Substitutions in a minibinder against a putative Leuconostoc HNHc nuclease

Target, a putative HNHc nuclease from Leuconostoc (possibly a single domain): KQRRFAFALLNDIWLSQVGGAWLETVESTRRNFYGMYEYYHGLDFGEFSLSAVKGNKSDTNEFINMLLDYAALHDIALSVKPLNELEPQEIAHWEYRCLMEKMCVVCGKKPSDLHHLDTIGSGRNRQHTNHLGHRAVQLCREHHNLAHSLGIETFMQRFKINGIKIDEKIALVHGLNIK

Starting minibinder, 65 residues: MKEKMKAVWELLKIFAAKESFTKEEFFEEMKKRFPFLNEKQIEQYYFLAETKNKNPPLREFFLRR

Modelled complex:
């Protein structure tokens, strides 16, 4: 299951042609991203693979998160929705990435906006209120409207999201006050 | 092993960040610093460094991390 998701992401990256035609084949694309994983873990060439013989679940989840980070960085359209494929413990990474890259957590689309899940103050004082530690979610207009229609709690349950506590990096990306 | 391979990967990062480099430059440096690698292994690493050097989205992602 996780291996199928990883291969789908690799195929999406390959088909996107981000960087032109220099990812010549799906195999060369796989080799490059396997090499990045091997770099982060100090492994020899070829030590990582998605095959059952060489991979494990934790390593595969980390590899998937790396592919999602790449796709988000370069606005690569995904053939599957990460919320449908990610294991529950990995959903927070995707939520964080969406806030950092300003992608809708549900569909991955832009434009999108940060939406607060916790009350941080009344309207005109929001600019002066410290946003740090308050939960947020990144949503496009369509999914924001859906959240209002269903109610935010029902929406979050349906999509299995919990929101992310705003940290300094998120605040910087969105221009939020953290004083 | 991980410590030794980290040094290999850091050199690849240096080459990926260069404006350009030749296969001969890469092989010369790899053989000098890592005599335990054979030519086939060095060629495999050359492929990874070259593709990242020549492919801005991969280069940016690789160097960023």
């Amino acid at each position: 299951k996780q291996r199928r998701f990883a291969f789908a992401l690799l195929n999406d990256i390959w088909l996107s042609q981000v960087g032109g035609a220099w990812l010549e084949t799906v195999e060369s694309t796989r080799r490059n991203f396997y090499g990045m994983y091997e770099y982060y873990h100090g492994l020899d060439f070829g030590e990582f693979s998605l095959s059952a013989v060489k991979g494990n679940k934790s390593d595969t989840n980390e590899f998937i998160n790396m592919l999602l980070d790449y796709a988000a960085l370069h606005d690569i359209a995904l053939s599957v929705k990460p919320l449908n494929e990610l294991e529950p413990q990995e959903i927070a990474h995707w939520e964080y990435r969406c806030l950092m890259e300003k992608m809708c957590v549900v569909c991955g689309k832009k434009p999108s906006d940060l939406h607060h899940l916790d009350t941080i103050g009344s309207g005109r004082n929001r600019q002066h209120t410290n946003h740090l530690g308050h939960r947020a979610v990144q949503l496009c207009r369509e999914h924001h409207n859906l959240a209002h229609s269903l109610g935010i709690e029902t929406f979050m349950q349906r999509f299995k999201i919990n929101g992310i506590k705003i940290d300094e990096k998120i605040a910087l990306v969105h221009g939020l006050n953290i004083k | 092993m991980k410590e030794k391979m980290k040094a290999v990967w850091e050199l690849l990062k240096i080459f990926a960040a260069k404006e350009s480099f030749t296969k001969e430059e890469f092989f010369e440096e790899m053989k000098k610093r890592f005599p335990f690698l054979n030519e086939k292994q060095i060629e495999q690493y050359y492929f990874l460094a070259e593709t990242k050097n020549k492919n801005p989205p991969l280069r940016e992602f690789f160097l960023r991390r």

The site comprised a largely helical target surface bearing Asn32, Phe33, Met36, Tyr39 and Tyr70, together with loop residues including Trp22, Asp44 and Phe45. The binder met it mainly through helices 1, 3 and 4. All structures and binding effects were predicted, not measured, and may be in error.

Each candidate was made from, and compared with, the reference, meaning the best design at that point. Substitutions were carried forward only where stated.

1. Q41R replaced a glutamine in binder helix 3 that only grazed target Asp44. The variant was predicted to engage the target far more strongly than the starting design did, and became the reference. Arg41 formed a salt bridge with Asp44 and lay against target Phe45. Its long, positively charged side chain probably suited this pairing of an acid and an aromatic ring.

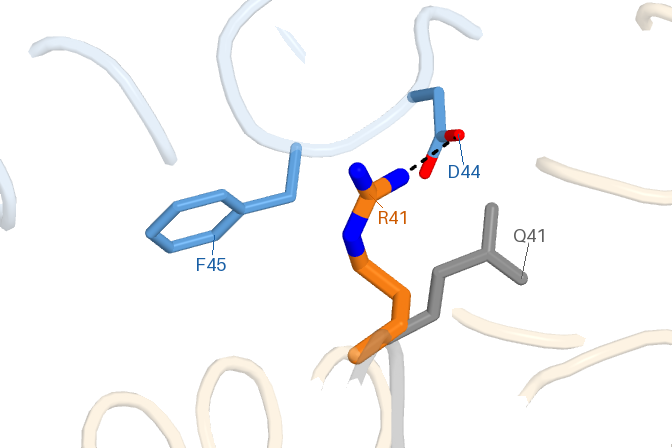
Q41R beside target Asp44 and Phe45, with the old side chain gray, the new one orange and target residues blue. In every panel, a dashed line is a polar contact in that particular model; only those that persist from model to model count as bonds in the text.

2. K6R+R65L changed binder Lys6 in helix 1, which touched target Gly42, and the terminal Arg65, which touched target Tyr40. The pair seemed to help predicted binding and was carried forward. Arg6 stayed against Gly42, while Leu65 met target Met36 and Tyr39. A nonpolar side chain plausibly suited that hydrophobic patch, although neither substitution was tested alone.

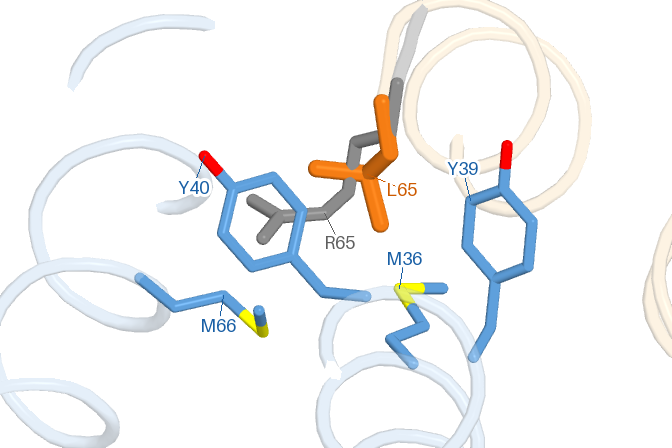
R65L with target Met36, Tyr39, Tyr40 and Met66.

3. K13R+L58N altered binder Lys13 in helix 1, hydrogen-bonded to target Tyr39, and Leu58 in helix 4, nestled among target Trp22, Leu23, Phe33, Met36 and Tyr70. Under these substitutions, computed affinity moved sharply downward. Arg13 preserved the Tyr39 contacts, but Asn58 merely brushed target Asn32, and binder Leu48 left target Arg31. A short polar group was probably a poor match for the hydrophobic cluster, though Arg13 may have contributed.

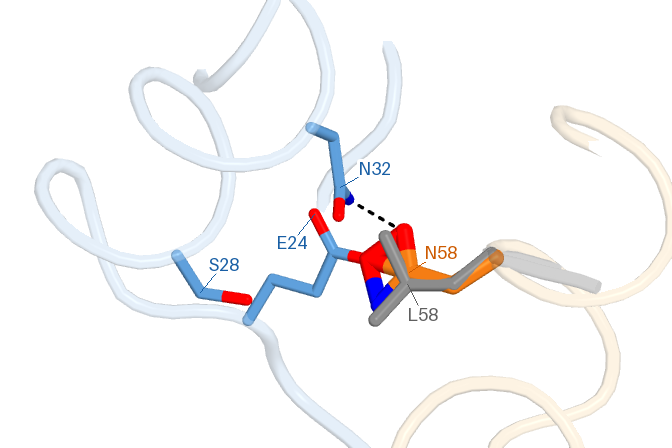
L58N with target Glu24, Ser28 and Asn32, the old binder overlaid on the new pose.

4. E10R+N55Y replaced binder Glu10 in helix 1, in marginal contact with target Tyr39, and loop residue Asn55, which hydrogen-bonded to the target Gly19 backbone and touched Trp22. The predicted effect on binding was essentially neutral. Arg10 had no stable partner, Tyr55 rested on target Gln17 and Trp22, and binder Phe61 reached target Leu73. The new packing may have offset the lost hydrogen bond.

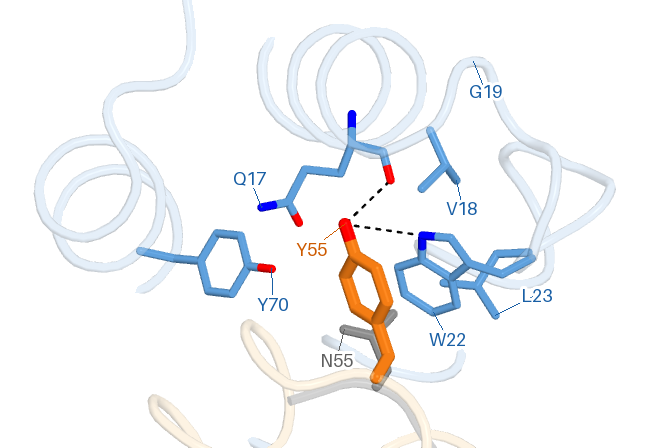
N55Y with target Gln17, Gly19, Trp22 and nearby residues.

5. K13I+L65I placed isoleucine at binder Lys13, the hydrogen-bond partner of target Tyr39, and at Leu65, which lay on target Met36 and Tyr39. The predicted outcome was a loss of affinity. Both isoleucines retained the packing partners, but the hydrogen bond disappeared. That loss, or the more constrained beta-branched shape at position 65, could have been responsible.

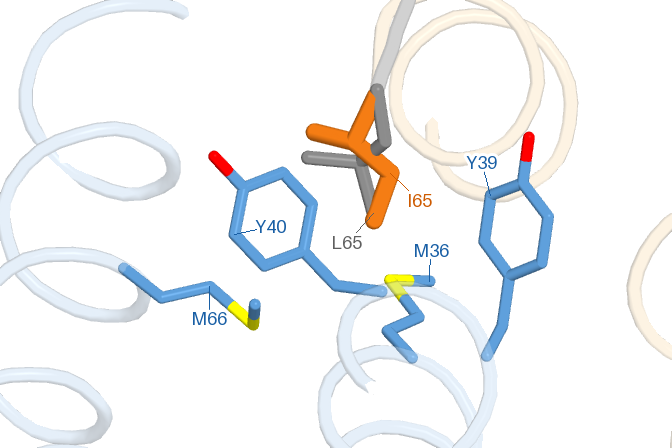
L65I with target Met36, Tyr39, Tyr40 and Met66.

6. Q44R+N55L changed binder Gln44 in helix 3, which leaned on target Phe45, and Asn55, which contacted target Gly19 and Trp22. The candidate was modelled as a much weaker binder than the reference. Neither new residue held a steady contact, and the binder shifted, parting its Arg41 from Phe45 and its Phe47 and Leu48 from target Arg31. Disturbed seating of helix 3 was a likely cause, with either substitution a possible trigger.

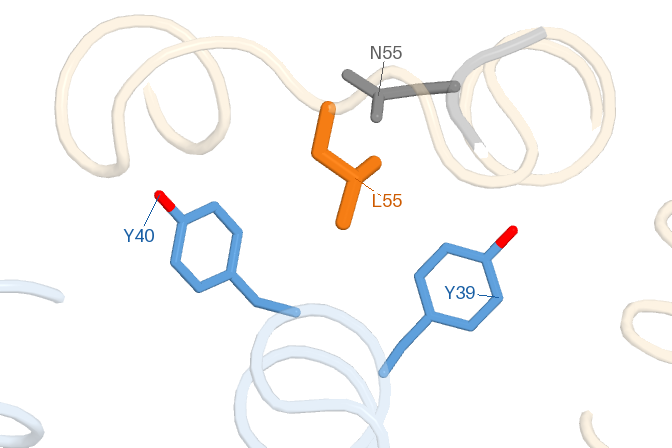
N55L with target Tyr39 and Tyr40, the old binder overlaid on the new pose.

7. K2R+L65V altered binder Lys2 in helix 1, which skimmed target His41 and Gly42, and Leu65, which sat on target Met36 and Tyr39. The variant was predicted to engage the target less strongly than the reference did. Arg2 hydrogen-bonded to the His41 backbone, whereas Val65 scarcely reached target Tyr39 and Tyr40. Valine was probably too short to cover the patch.

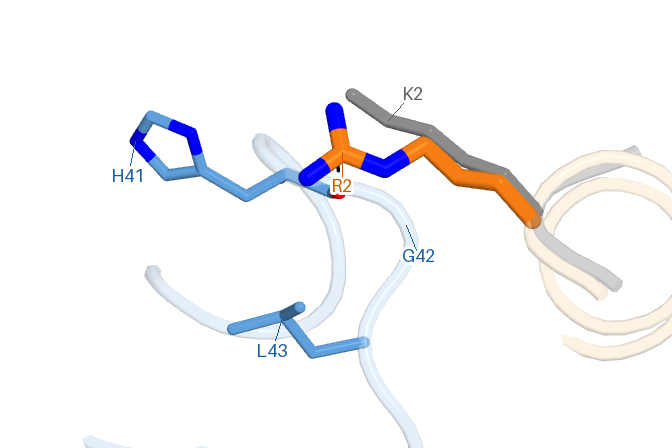
K2R with target His41, Gly42 and Leu43.

8. E10N+Q44F replaced binder Glu10, lightly touching target Tyr39, and Gln44, lying against target Phe45. In the model, the pair seemed to hurt binding severely. Asn10 made no lasting contact. Phe44 still met Phe45, but binder Tyr45 lost its packing and backbone hydrogen bond there, and binder Leu48 left target Arg31. The bulky ring may have crowded its neighbours, outweighing a new contact between binder Leu65 and target Tyr40.

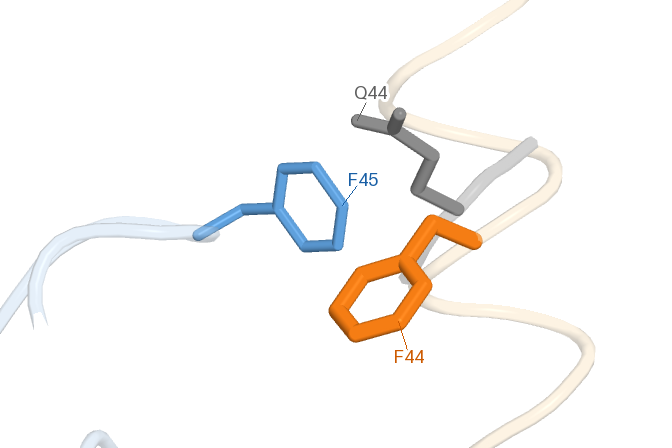
Q44F with target Phe45.

9. L58Q+L65M changed two binder leucines, one in the cluster around target Phe33 and Tyr70, the other on target Met36 and Tyr39. Predicted affinity moved upward, and the candidate became the reference. Gln58 kept contact with target Phe33, Met36 and Tyr70 and hydrogen-bonded to target Gln17, as binder Asn55 now did. Met65 added target Tyr40. Glutamine, one carbon longer than asparagine, apparently could both pack and reach a polar partner, while flexible methionine may have covered its patch better. Their contributions were not separated.

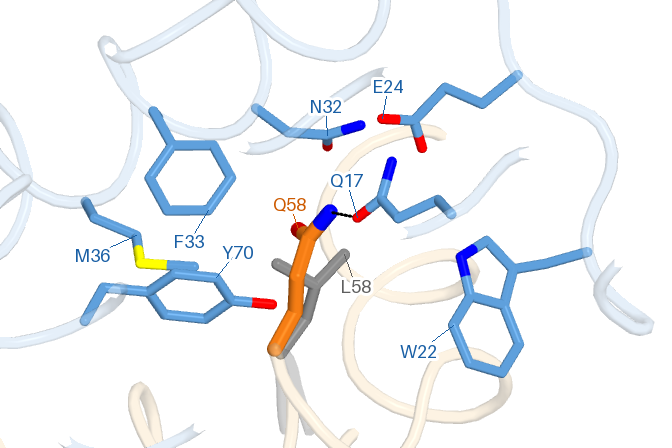
L58Q with target Gln17, Phe33, Met36, Tyr70 and nearby residues.

10. W9Y+Y45W exchanged two binder aromatics. Trp9 in helix 1 covered target Gly35, Glu38 and Tyr39 and hydrogen-bonded to the Leu43 backbone; Tyr45 in helix 3 hydrogen-bonded to target Asp44 and the Phe45 backbone. The exchange was computed to be highly unfavorable. The binder adopted a different pose, with Tyr9 retaining the Leu43 bond and Trp45 meeting target Asn32, Gly35 and Met36. The original arrangement probably depended on ring size or the Tyr45 hydroxyl.

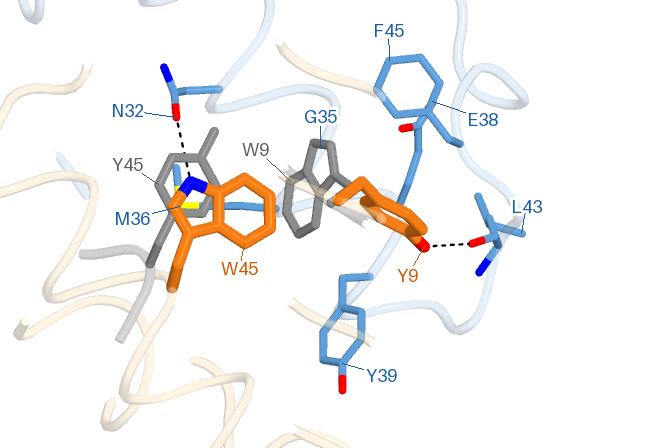
W9Y+Y45W with target residues including Asn32, Tyr39 and Phe45, the old binder overlaid on the new pose.

11. W9F+R41S replaced binder Trp9, hydrogen-bonded to the target Leu43 backbone, and Arg41, paired with target Asp44. The predicted outcome was a large loss of affinity. In a changed pose, Phe9 touched target Gly35, Met36, Tyr39 and Phe45, while Ser41 only grazed target Gly19 and Trp22. Removing two polar links to one target loop likely loosened the binder's hold.

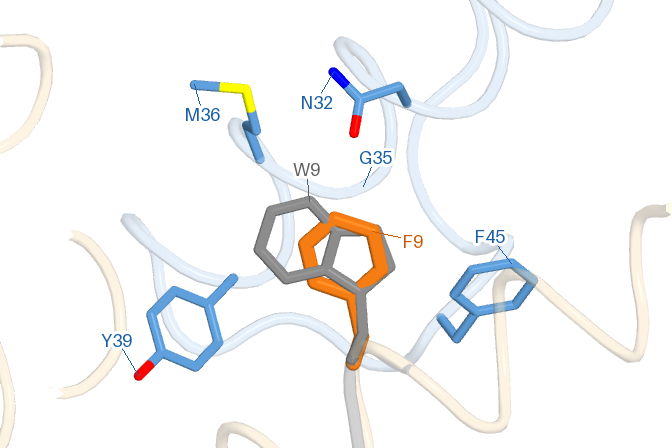
W9F with target residues including Met36, Tyr39 and Phe45, the old binder overlaid on the new pose.

12. Q58S+E60K altered binder helix 4, where Gln58 contacted target Gln17, Phe33, Met36 and Tyr70, and Glu60 touched target His74. The candidate was expected to be a far weaker binder than the reference. It docked differently, with Ser58 lacking a stable partner and Lys60 against target Leu73. Serine was probably too small for the cluster, though the charge reversal may also have mattered.

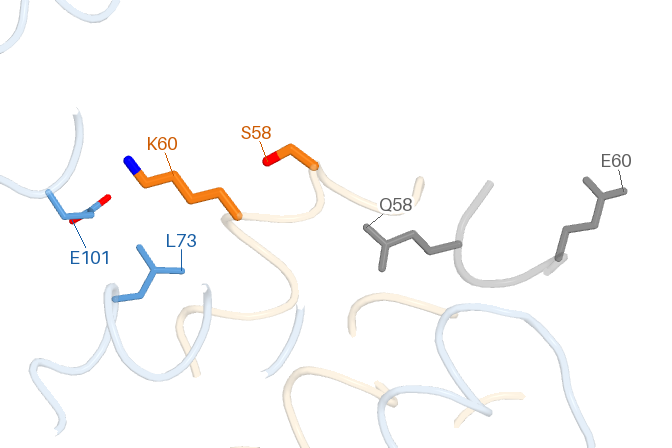
Q58S+E60K with target Leu73 and Glu101, the old binder overlaid on the new pose.

13. Q44V+P57S changed binder Gln44, beside target Phe45, and Pro57 in helix 4, which touched target His74 and hydrogen-bonded to it through the binder backbone. The prediction was strongly unfavorable. The binder shifted, leaving Ser57 faintly touching target Ala21 and Glu24. Val44 remained on Phe45, but binder Arg41 and Tyr45 lost it. Valine's low helix propensity or the loss of proline's rigidity might have displaced the helices.

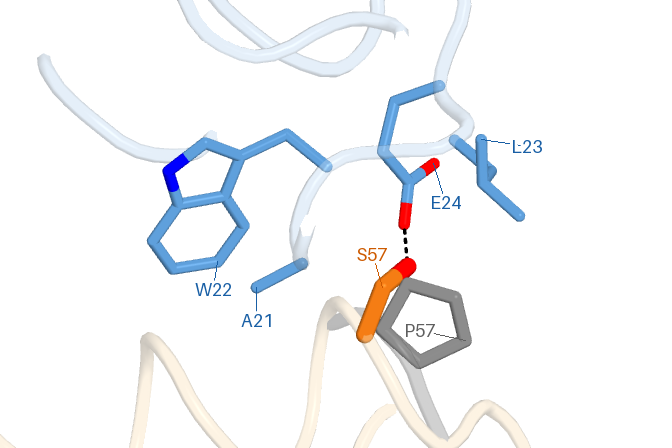
P57S with target Ala21, Trp22, Leu23 and Glu24, the old binder overlaid on the new pose.

14. K13R+E60Q replaced binder Lys13, which lay along target Tyr39 and hydrogen-bonded to it, and Glu60, which touched target His74. The variant was predicted to engage the target less strongly than the reference did. Arg13 kept only the hydrogen bond, and Gln60 stayed on His74. These small contact differences did not clearly explain the result.

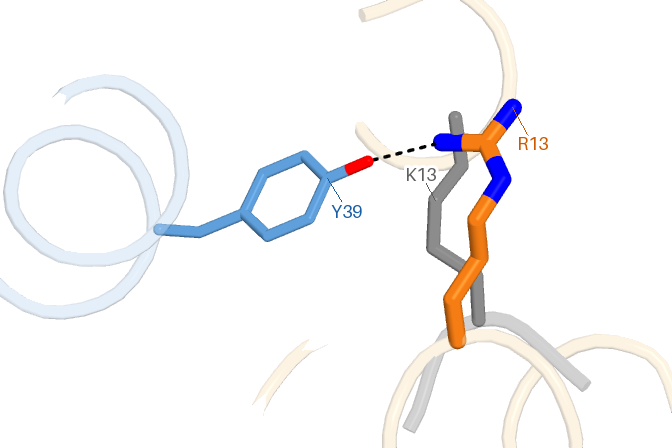
K13R with target Tyr39.

15. K2R+R6K swapped basic residues in binder helix 1. Lys2 skimmed target His41 and Gly42, while Arg6 touched Gly42 and hydrogen-bonded to the target Tyr40 backbone. The swap seemed not to matter for predicted binding. Arg2 remained marginal and Lys6 had no steady contact, suggesting that this edge of the interface contributed little.

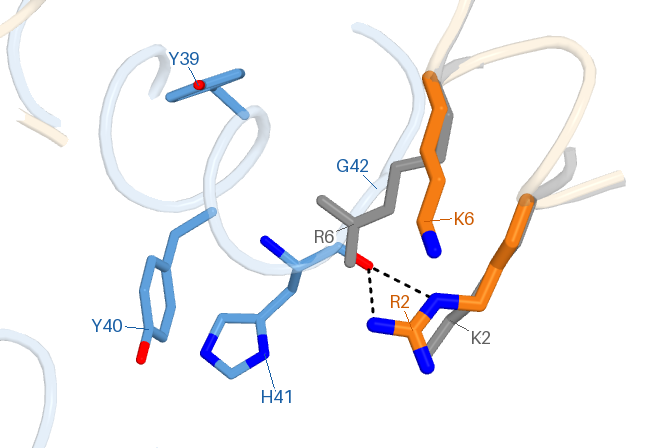
K2R+R6K with target Tyr39, Tyr40, His41 and Gly42.

The best design overall was candidate 9, which carried K6R+Q41R+L58Q+R65M relative to the start and was predicted to bind far better.

Final sequence: MKEKMRAVWELLKIFAAKESFTKEEFFEEMKKRFPFLNEKRIEQYYFLAETKNKNPPQREFFLRM

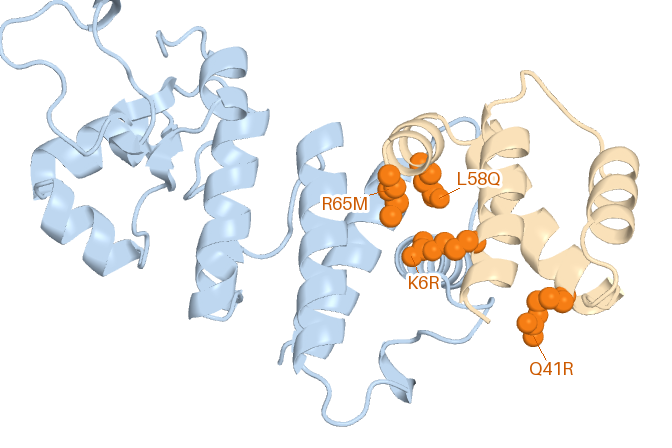
The final complex, with the target pale blue, the binder pale orange and side chains differing from the start as orange spheres.

The predictions favored a binder that held both the target's Leu43 to Phe45 loop and its hydrophobic helical face. At the loop, the clearest preference was arginine at binder position 41, opposite target Asp44, the only substitution tested alone. Binder Trp9 and Tyr45 supplied aromatic packing with hydrogen bonds, and Gln44 was best retained. Binder Phe47, Leu48, Thr51 and Lys52 gathered around target Asn32, and binder Phe61 and Phe62 added packing, but none of these was varied.

On the helical face, the predictions favored a side chain at binder position 58 able to pack against target Phe33, Met36 and Tyr70: leucine, or glutamine with its added hydrogen bond. They also favored methionine or leucine at 65, lysine at 13 and proline at 57. The choices to avoid, all inferred from paired substitutions, were short polar residues at 58, beta-branched residues at 65, different rings at 9 and 45, and changes that pulled binder helix 3 away from target Phe45.